Side-chain replacements in a minibinder against Tensin-2

The site on the C2 tensin-type domain of mouse Tensin-2 is made mostly of strands, with aromatic and aliphatic side chains lying among serines and charged groups. A binder has to cover the nonpolar surface while offering partners to the polar groups that it takes away from water.

Target sequence: SSPLFLHYVFVPVLPAFEPNTGFQPFLKIYQSMQLVYTSGVYRIAGPGPQQLCISLEPALLLKGDVMVTCYHKGGQGTDRTLVFRVQFHTCTIHGSRLTFPKDQLDEAWADERFPFQASVEFVFSSS

Starting minibinder, 78 residues: EIEELSRKFESEAEAREFLERLRREGARLPVRVRLDKPSVDRFMRAIYQLGGGRWRLKKDPETGLLIIEIEAFERRRR

This is the structural model for those sequences.
């Protein structure tokens, strides 16, 4: 299959994820078990949209097996908590959008802090 | 017979108003909108807030600009 450019990841905003810190998400993306992208840490302040739009600039070229992890950065040093994890293969993607409802997300599926109707979405372009 | 537009949005609100106008005025679909990257970011947030519809994101091989191709609007709910 052809490679795809990943442009956006939409992540639900979980403002009460940790009582003292709130929600400070960041992504790591692996291709064939090799780390290829790490985002900065986002800090969610005040009222805002229900989803965080993470824009990848430049867009990330992906082919094959992809694993995406989202962590919450805690207040201490190297502390981090897994928020969700998904795996997919780029050959299964048709069109520009790939959406995972809560029940298809590792870790999040059983996490009451993750809203039942929320989802994670990836937006690709073809080359 | 695909209608093509070039736009620049300086805010998410401008992108949202553009989408609402297209829907309200019954724009002939598909419509391709060529956008610089900041405008695409604003458009993506707007289209997701409005929900629905069918669209694709393409990259123009000649210019490197991004193209959003709107293929259908979601029907309004009452």
């Amino acid at each position: 299959s052809s490679p795809l450019f990943l442009h956006y990841v939409f992540v639900p905003v979980l403002p009460a994820f940790e009582p003292n810190t709130g929600f400070q998400p960041f992504l790591k993306i692996y291709q064939s078990m090799q780390l290829v992208y790490t985002s900065g840490v986002y800090r969610i302040a005040g009222p805002g949209p229900q989803q965080l739009c993470i824009s990848l600039e430049p867009a990330l070229l992906l082919k094959g097996d992809v694993m995406v992890t989202c962590y919450h950065k805690g207040g201490q040093g190297t502390d981090r908590t897994l928020v969700f994890r998904v795996q997919f293969h780029t050959c299964t993607i048709h069109g520009s959008r790939l959406t995972f409802p809560k029940d298809q997300l590792d870790e999040a599926w059983a996490d009451e802090r993750f809203p039942f109707q929320a989802s994670v979405e990836f937006v690709f372009s073809s080359s | 017979e695909i209608e093509e537009l070039s736009r620049k949005f300086e805010s998410e609100a401008e992108a949202r108003e553009f989408l609402e106008r297209l829907r309200r005025e019954g724009a002939r679909l598909p419509v391709r909108v060529r956008l610089d990257k900041p405008s695409v970011d604003r458009f993506m947030r707007a289209i997701y807030q409005l929900g629905g519809g069918r669209w694709r994101l393409k990259k123009d091989p000649e210019t490197g600009l991004l193209i959003i191709e709107i293929e259908a609007f979601e029907r309004r709910r009452r």

All outcomes are predicted from computed structures of the complex, and neither the structures nor the outcomes are measured. Each candidate is built from the best design so far and compared with it.

1. L57N replaces a leucine in binder strand 3 that rests against target H7 and makes a backbone hydrogen bond to target S96. The candidate scores below the starting design and is dropped. Its placement on the target is uncertain, so loss of nonpolar contact is only a plausible reason.

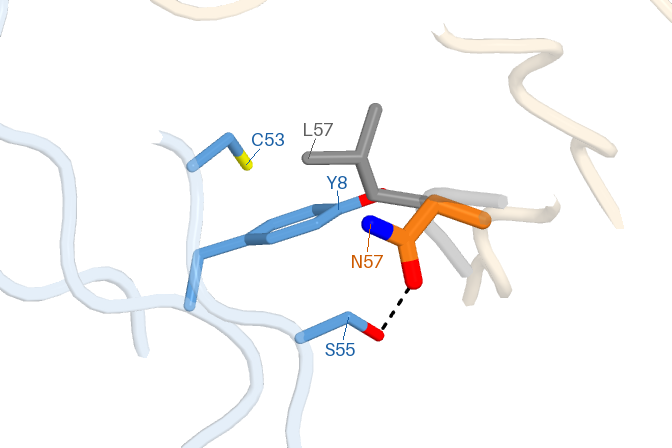
L57N near target Y8, C53 and S55, with the old binder laid onto the new pose, the old side chain gray, the new one orange and target residues blue. The close-ups each come from a single predicted structure, whose polar contacts are dashed; the description keeps to bonds found in a majority of the models.

2. R45W changes a helix 2 arginine that touches target C53, and G53Q a strand 3 glycine whose backbone bonds to target R97. Predicted binding is about the same, and neither is kept. The tryptophan spreads over target F10, Q51, L52 and C53, and the glutamine retains the backbone bond. Losing the salt bridge from binder K37 to target E57 and the hydrogen bond from binder Y48 to target E121 may offset the added surface.

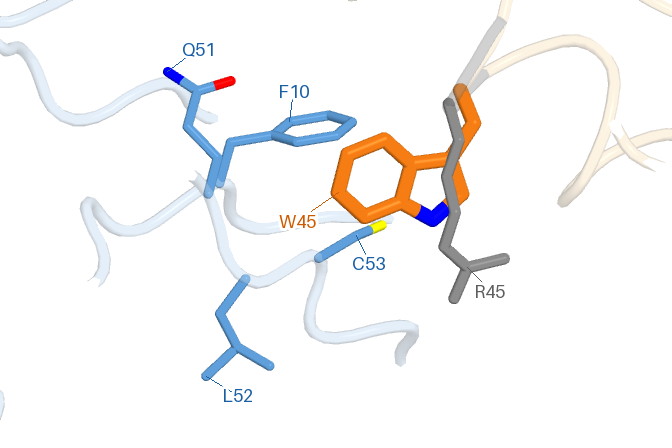
R45W with target F10, Q51, L52 and C53.

3. K37S shortens a helix 2 lysine that bonds to target S55 and E57, while W55F shrinks a strand 3 ring lying against target R97 and V123. The pair is predicted to impair binding and is discarded. No reliable pose emerges, and either the shorter reach or the smaller ring could be responsible.

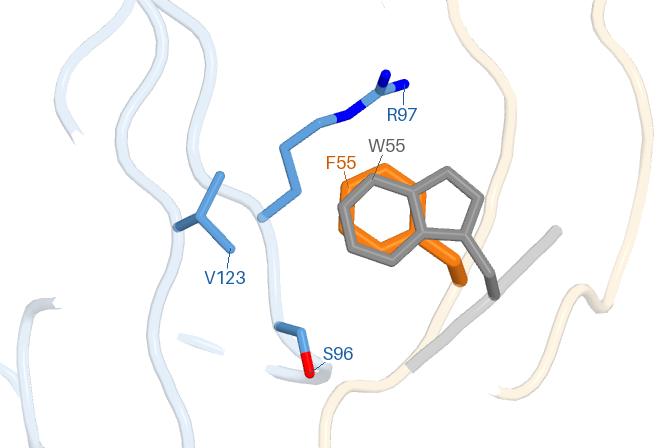
W55F with target S96, R97 and V123.

4. K58L replaces a strand 3 lysine that has no steady partner on the target. The candidate scores about level with the best design so far, and the lysine stays. The leucine only grazes target S126, which suggests a position at the margin of the interface.

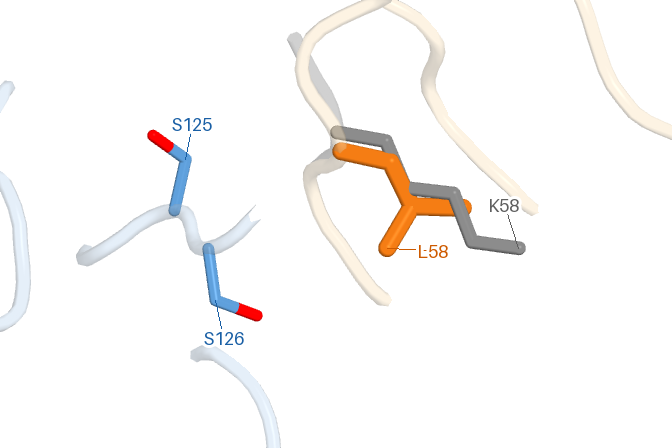
K58L with target S125 and S126.

5. R45Q removes the charge from the binder arginine beside target C53. Predicted binding hardly changes, and the replacement is not kept. The pose is uncertain, so contacts cannot explain the result, but the charge appears to matter little.

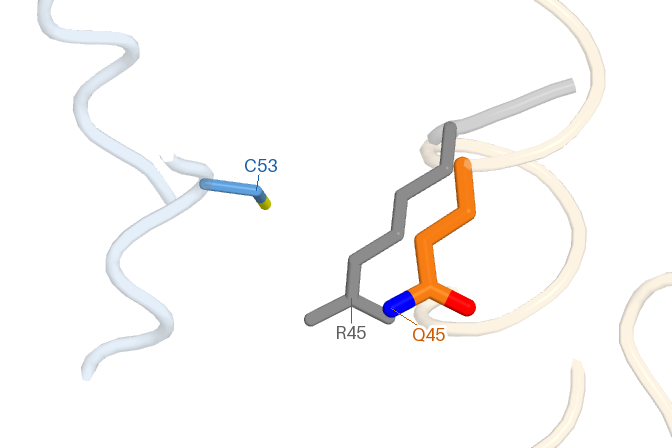
R45Q with target C53.

6. V40I and D41Y enlarge neighboring helix 2 residues that both touch target Y8, with the aspartate also hydrogen bonding to target Y8 and S55. This candidate is a poorer predicted binder and is set aside. It has no dependable placement. Crowding at the target tyrosine and loss of the aspartate's bonds are both possible causes.

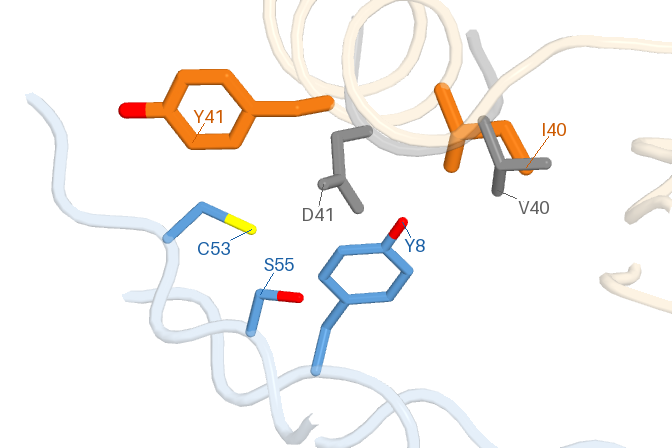
D41Y and V40I with target Y8, C53 and S55.

7. V40A trims the binder valine against target Y8, and G53V adds a side chain to the glycine whose backbone bonds to target R97. The candidate scores far above the starting design, and both replacements are carried forward. The alanine's backbone hydrogen bonds to target Y8, while the new valine only brushes target R97. Binder K37 trades its salt bridge for a bond to the backbone of target L56, and binder M44 and W55 gain contact with target V123 and S96, respectively. The smaller residue may let helix 2 seat more closely, though neither replacement is tested alone.

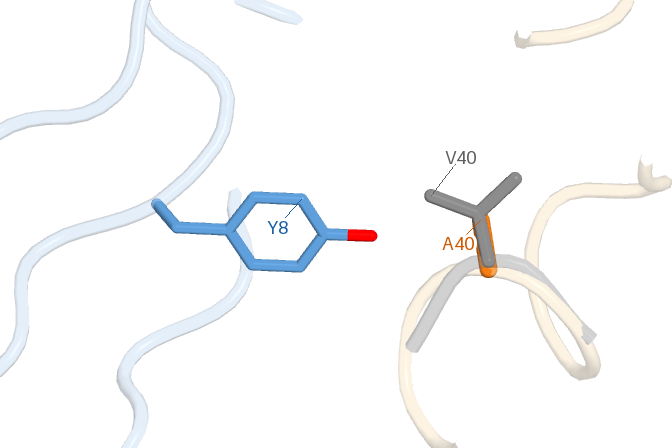
V40A with target Y8.

8. D41H puts an imidazole in place of the binder carboxylate that bonds to target Y8 and S55. It is predicted to impair binding severely, so the aspartate stays. The modeled pose is unreliable, but a compact hydrogen-bond acceptor probably fits between these two hydroxyls better than a ring does.

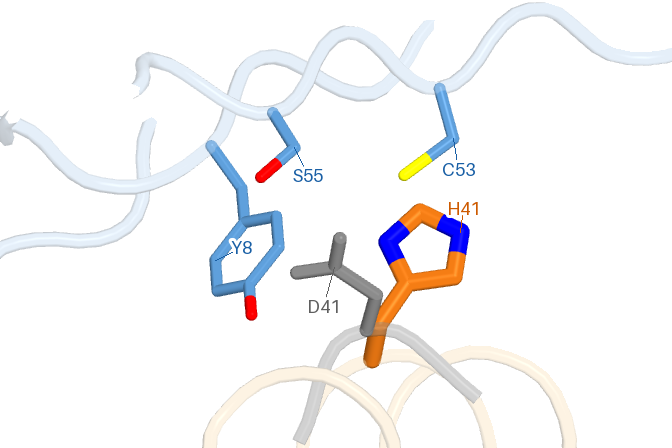
D41H with target Y8, C53 and S55.

9. R56E reverses the charge of a strand 3 residue that only skims target S96. The result is a better predicted binder and becomes the best design so far. The glutamate hydrogen bonds to both the backbone and the side chain of target S96, and binder K37 regains its salt bridge to target E57. A carboxylate can accept bonds from an amide and a hydroxyl, which likely suits this target loop.

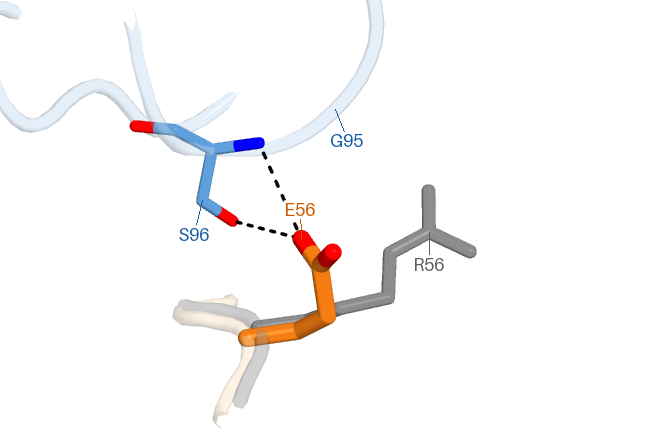
R56E with target G95 and S96.

10. D41F removes the binder carboxylate bonded to target Y8 and S55, and L57Y enlarges the leucine that lies against target H7 and V123. Together they score far below the best design so far and are dropped. The binder cannot be placed with confidence. The result agrees with the other rings tried at binder position 41, although the tyrosine may contribute too.

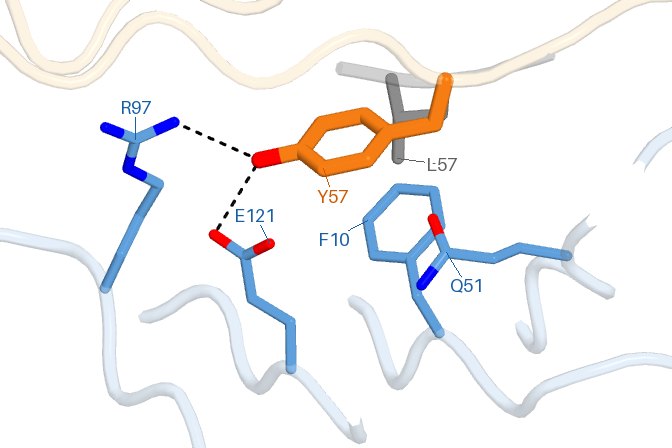
L57Y with target F10, Q51, R97 and E121, the old binder laid onto the new pose.

11. A40N replaces the binder alanine whose backbone bonds to target Y8, and L57Y again replaces the leucine against target H7 and V123. This is a far poorer predicted binder, and neither change is kept. Both new side chains hydrogen bond to target Y8, but binder K37 loses its contact with that ring, its bond to the target L56 backbone and its salt bridge. The new bonds seem to come at the expense of a better arrangement.

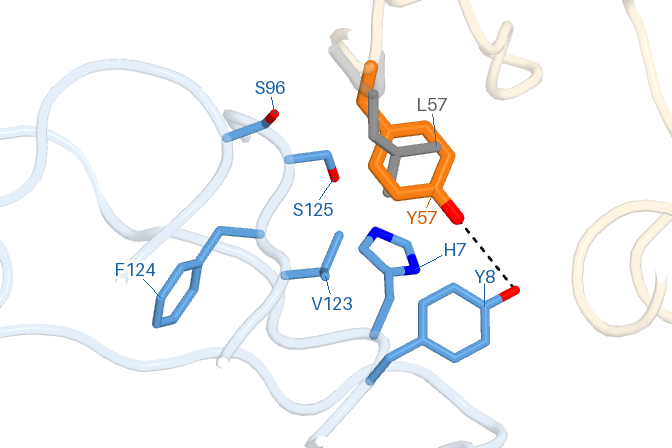
L57Y with target H7, Y8, S96, V123, F124 and S125.

12. K37W replaces the binder lysine that now touches target Y8, bonds to target S55 and the L56 backbone, and pairs with target E57. The candidate scores far below the best design so far and is rejected. The tryptophan lies against target S55 and E57 and hydrogen bonds to the latter, but the lysine's other bonds are gone, and binder D41 loses a bond to target Y8. An indole probably cannot serve several acceptors as a flexible ammonium group can.

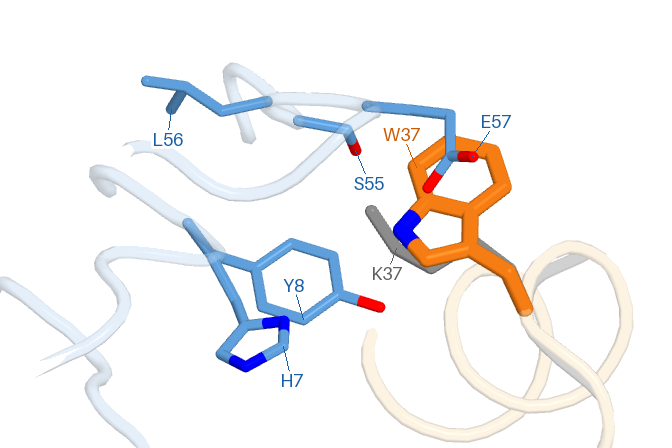
K37W with target H7, Y8, S55, L56 and E57.

13. L57Y alone replaces the binder leucine that touches target H7 and V123 and bonds through its backbone to target S96. It is predicted to impair binding greatly, and the leucine stays. The tyrosine keeps those contacts and reaches target Y8, yet binder K37 suffers the same losses as in candidate 11. This replacement is thus sufficient for a large penalty, perhaps because its longer side chain intrudes where helix 2 meets the target.

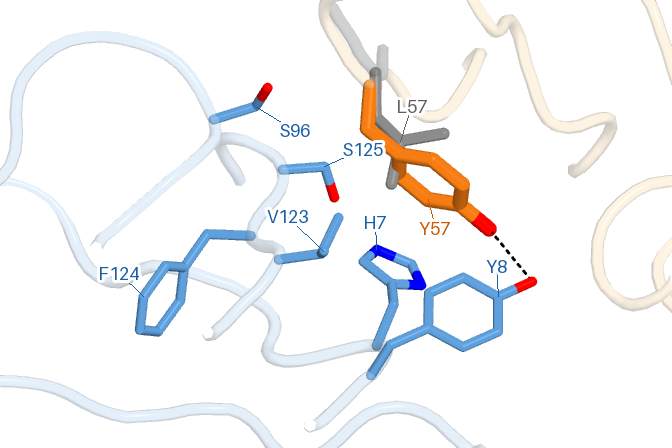
L57Y with target H7, Y8, S96, V123, F124 and S125.

14. K59Y changes a strand 3 lysine in only light contact with target F5, H7 and S125. The candidate scores above the best design so far and takes its place. The tyrosine settles against target F5, H7 and A59, and binder L66 gains contact with target H7. A ring likely covers this largely aromatic patch better than a charged chain, enough to outweigh the renewed loss of binder K37's salt bridge.

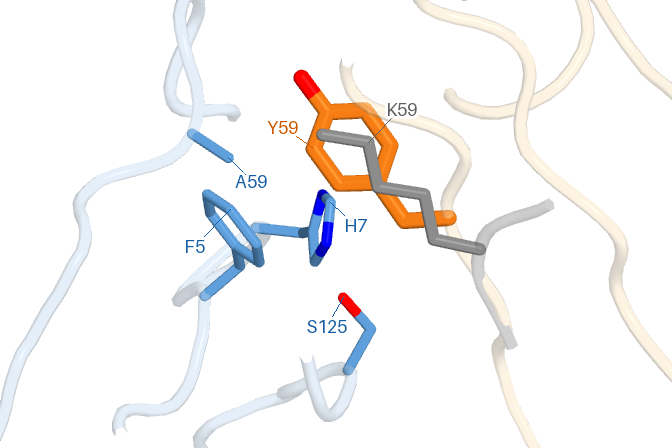
K59Y with target F5, H7, A59 and S125.

15. L57V shortens the binder leucine, which now sits against target H7 and S125. The candidate is a poorer predicted binder and is not kept. The valine holds the backbone bond to target S96 and touches target S96 and V123, but loses H7 and S125. Taken with asparagine and tyrosine, this suggests that the position needs a nonpolar side chain of about leucine's length.

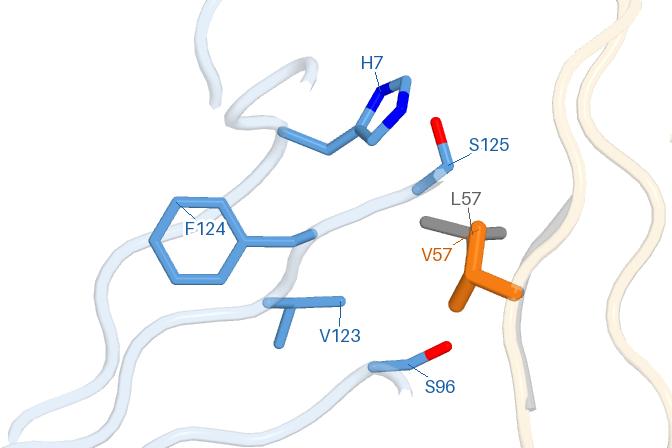
L57V with target H7, S96, V123, F124 and S125.

16. K37I replaces the binder lysine that bonds to target S55 and the L56 backbone and touches target E57. R78S changes the binder's last residue, which has no steady target contact. The pair scores far below the best design so far and is discarded. The binder adopts a different pose, with the isoleucine touching only target E57 and the serine grazing target N20 and G46. Given candidate 12, loss of the lysine's bonds is the likelier cause, though it is not isolated here.

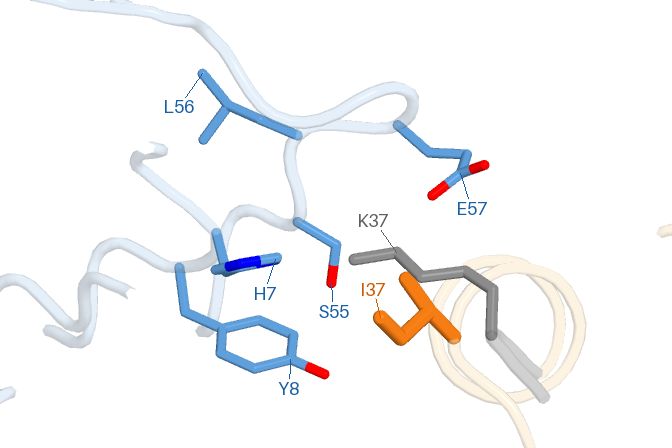
K37I with target H7, Y8, S55, L56 and E57.

17. Y59I removes the binder ring lying on target F5, H7 and A59, and P61L replaces a loop proline against target F5. The replacements are predicted to impair binding, and both are dropped. The isoleucine meets target S125 instead, the leucine touches target F5 and S127, and binder L66 leaves target H7. Uncovering the aromatic patch may explain the result, as may a loop loosened by losing its proline.

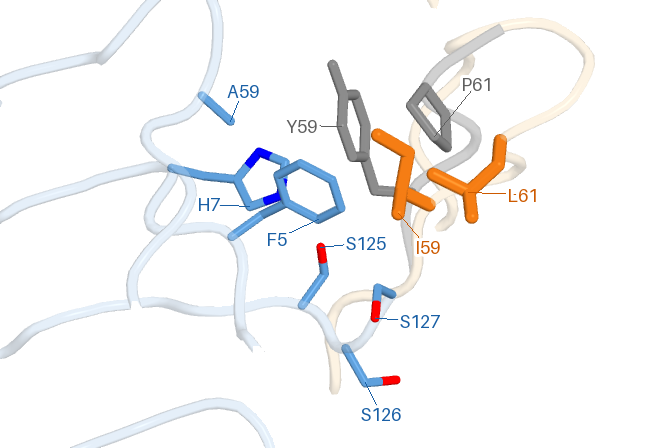
Y59I and P61L with target F5, H7, A59, S125, S126 and S127.

The best design overall is candidate 14, which carries V40A, G53V, R56E and K59Y. It is a far better predicted binder than the start, and its interface is modeled with confidence.

Final sequence: EIEELSRKFESEAEAREFLERLRREGARLPVRVRLDKPSADRFMRAIYQLGGVRWELKYDPETGLLIIEIEAFERRRR

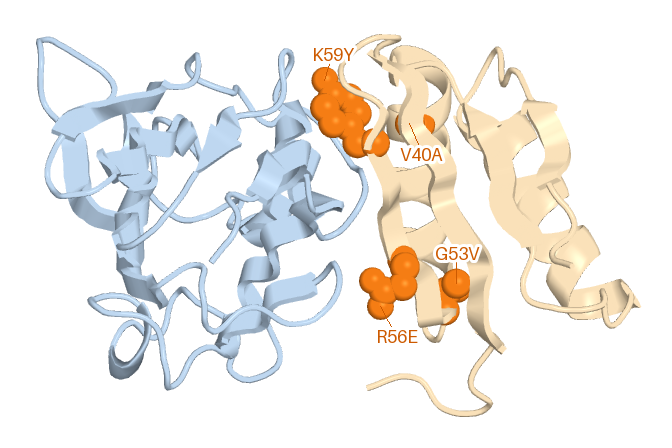
The final complex, with the target pale blue, the binder pale orange and the side chains that differ from the start as orange spheres.

On binder helix 2, the predictions favor a close, polar fit around target Y8 and S55. That means lysine at 37 to donate hydrogen bonds, aspartate at 41 to accept them, and a small residue at 40, where alanine is supported only together with valine at 53. The lysine's hydrogen bonds appear to count for more than its salt bridge. Binder M44 and Y48, never varied, cover target F10 and its neighbors.

On binder strand 3, the predictions favor glutamate at 56 for target S96, leucine at 57 for target H7, and tyrosine at 59 for the patch around target F5. Binder W55 stays against target R97 and V123, though it is never tested alone. The replacements tried at binder positions 45 and 58 bring no predicted gain. The changes to avoid are rings at 41, loss of the amine at 37, and a polar, shorter or bulkier residue at 57, even when it adds contacts of its own.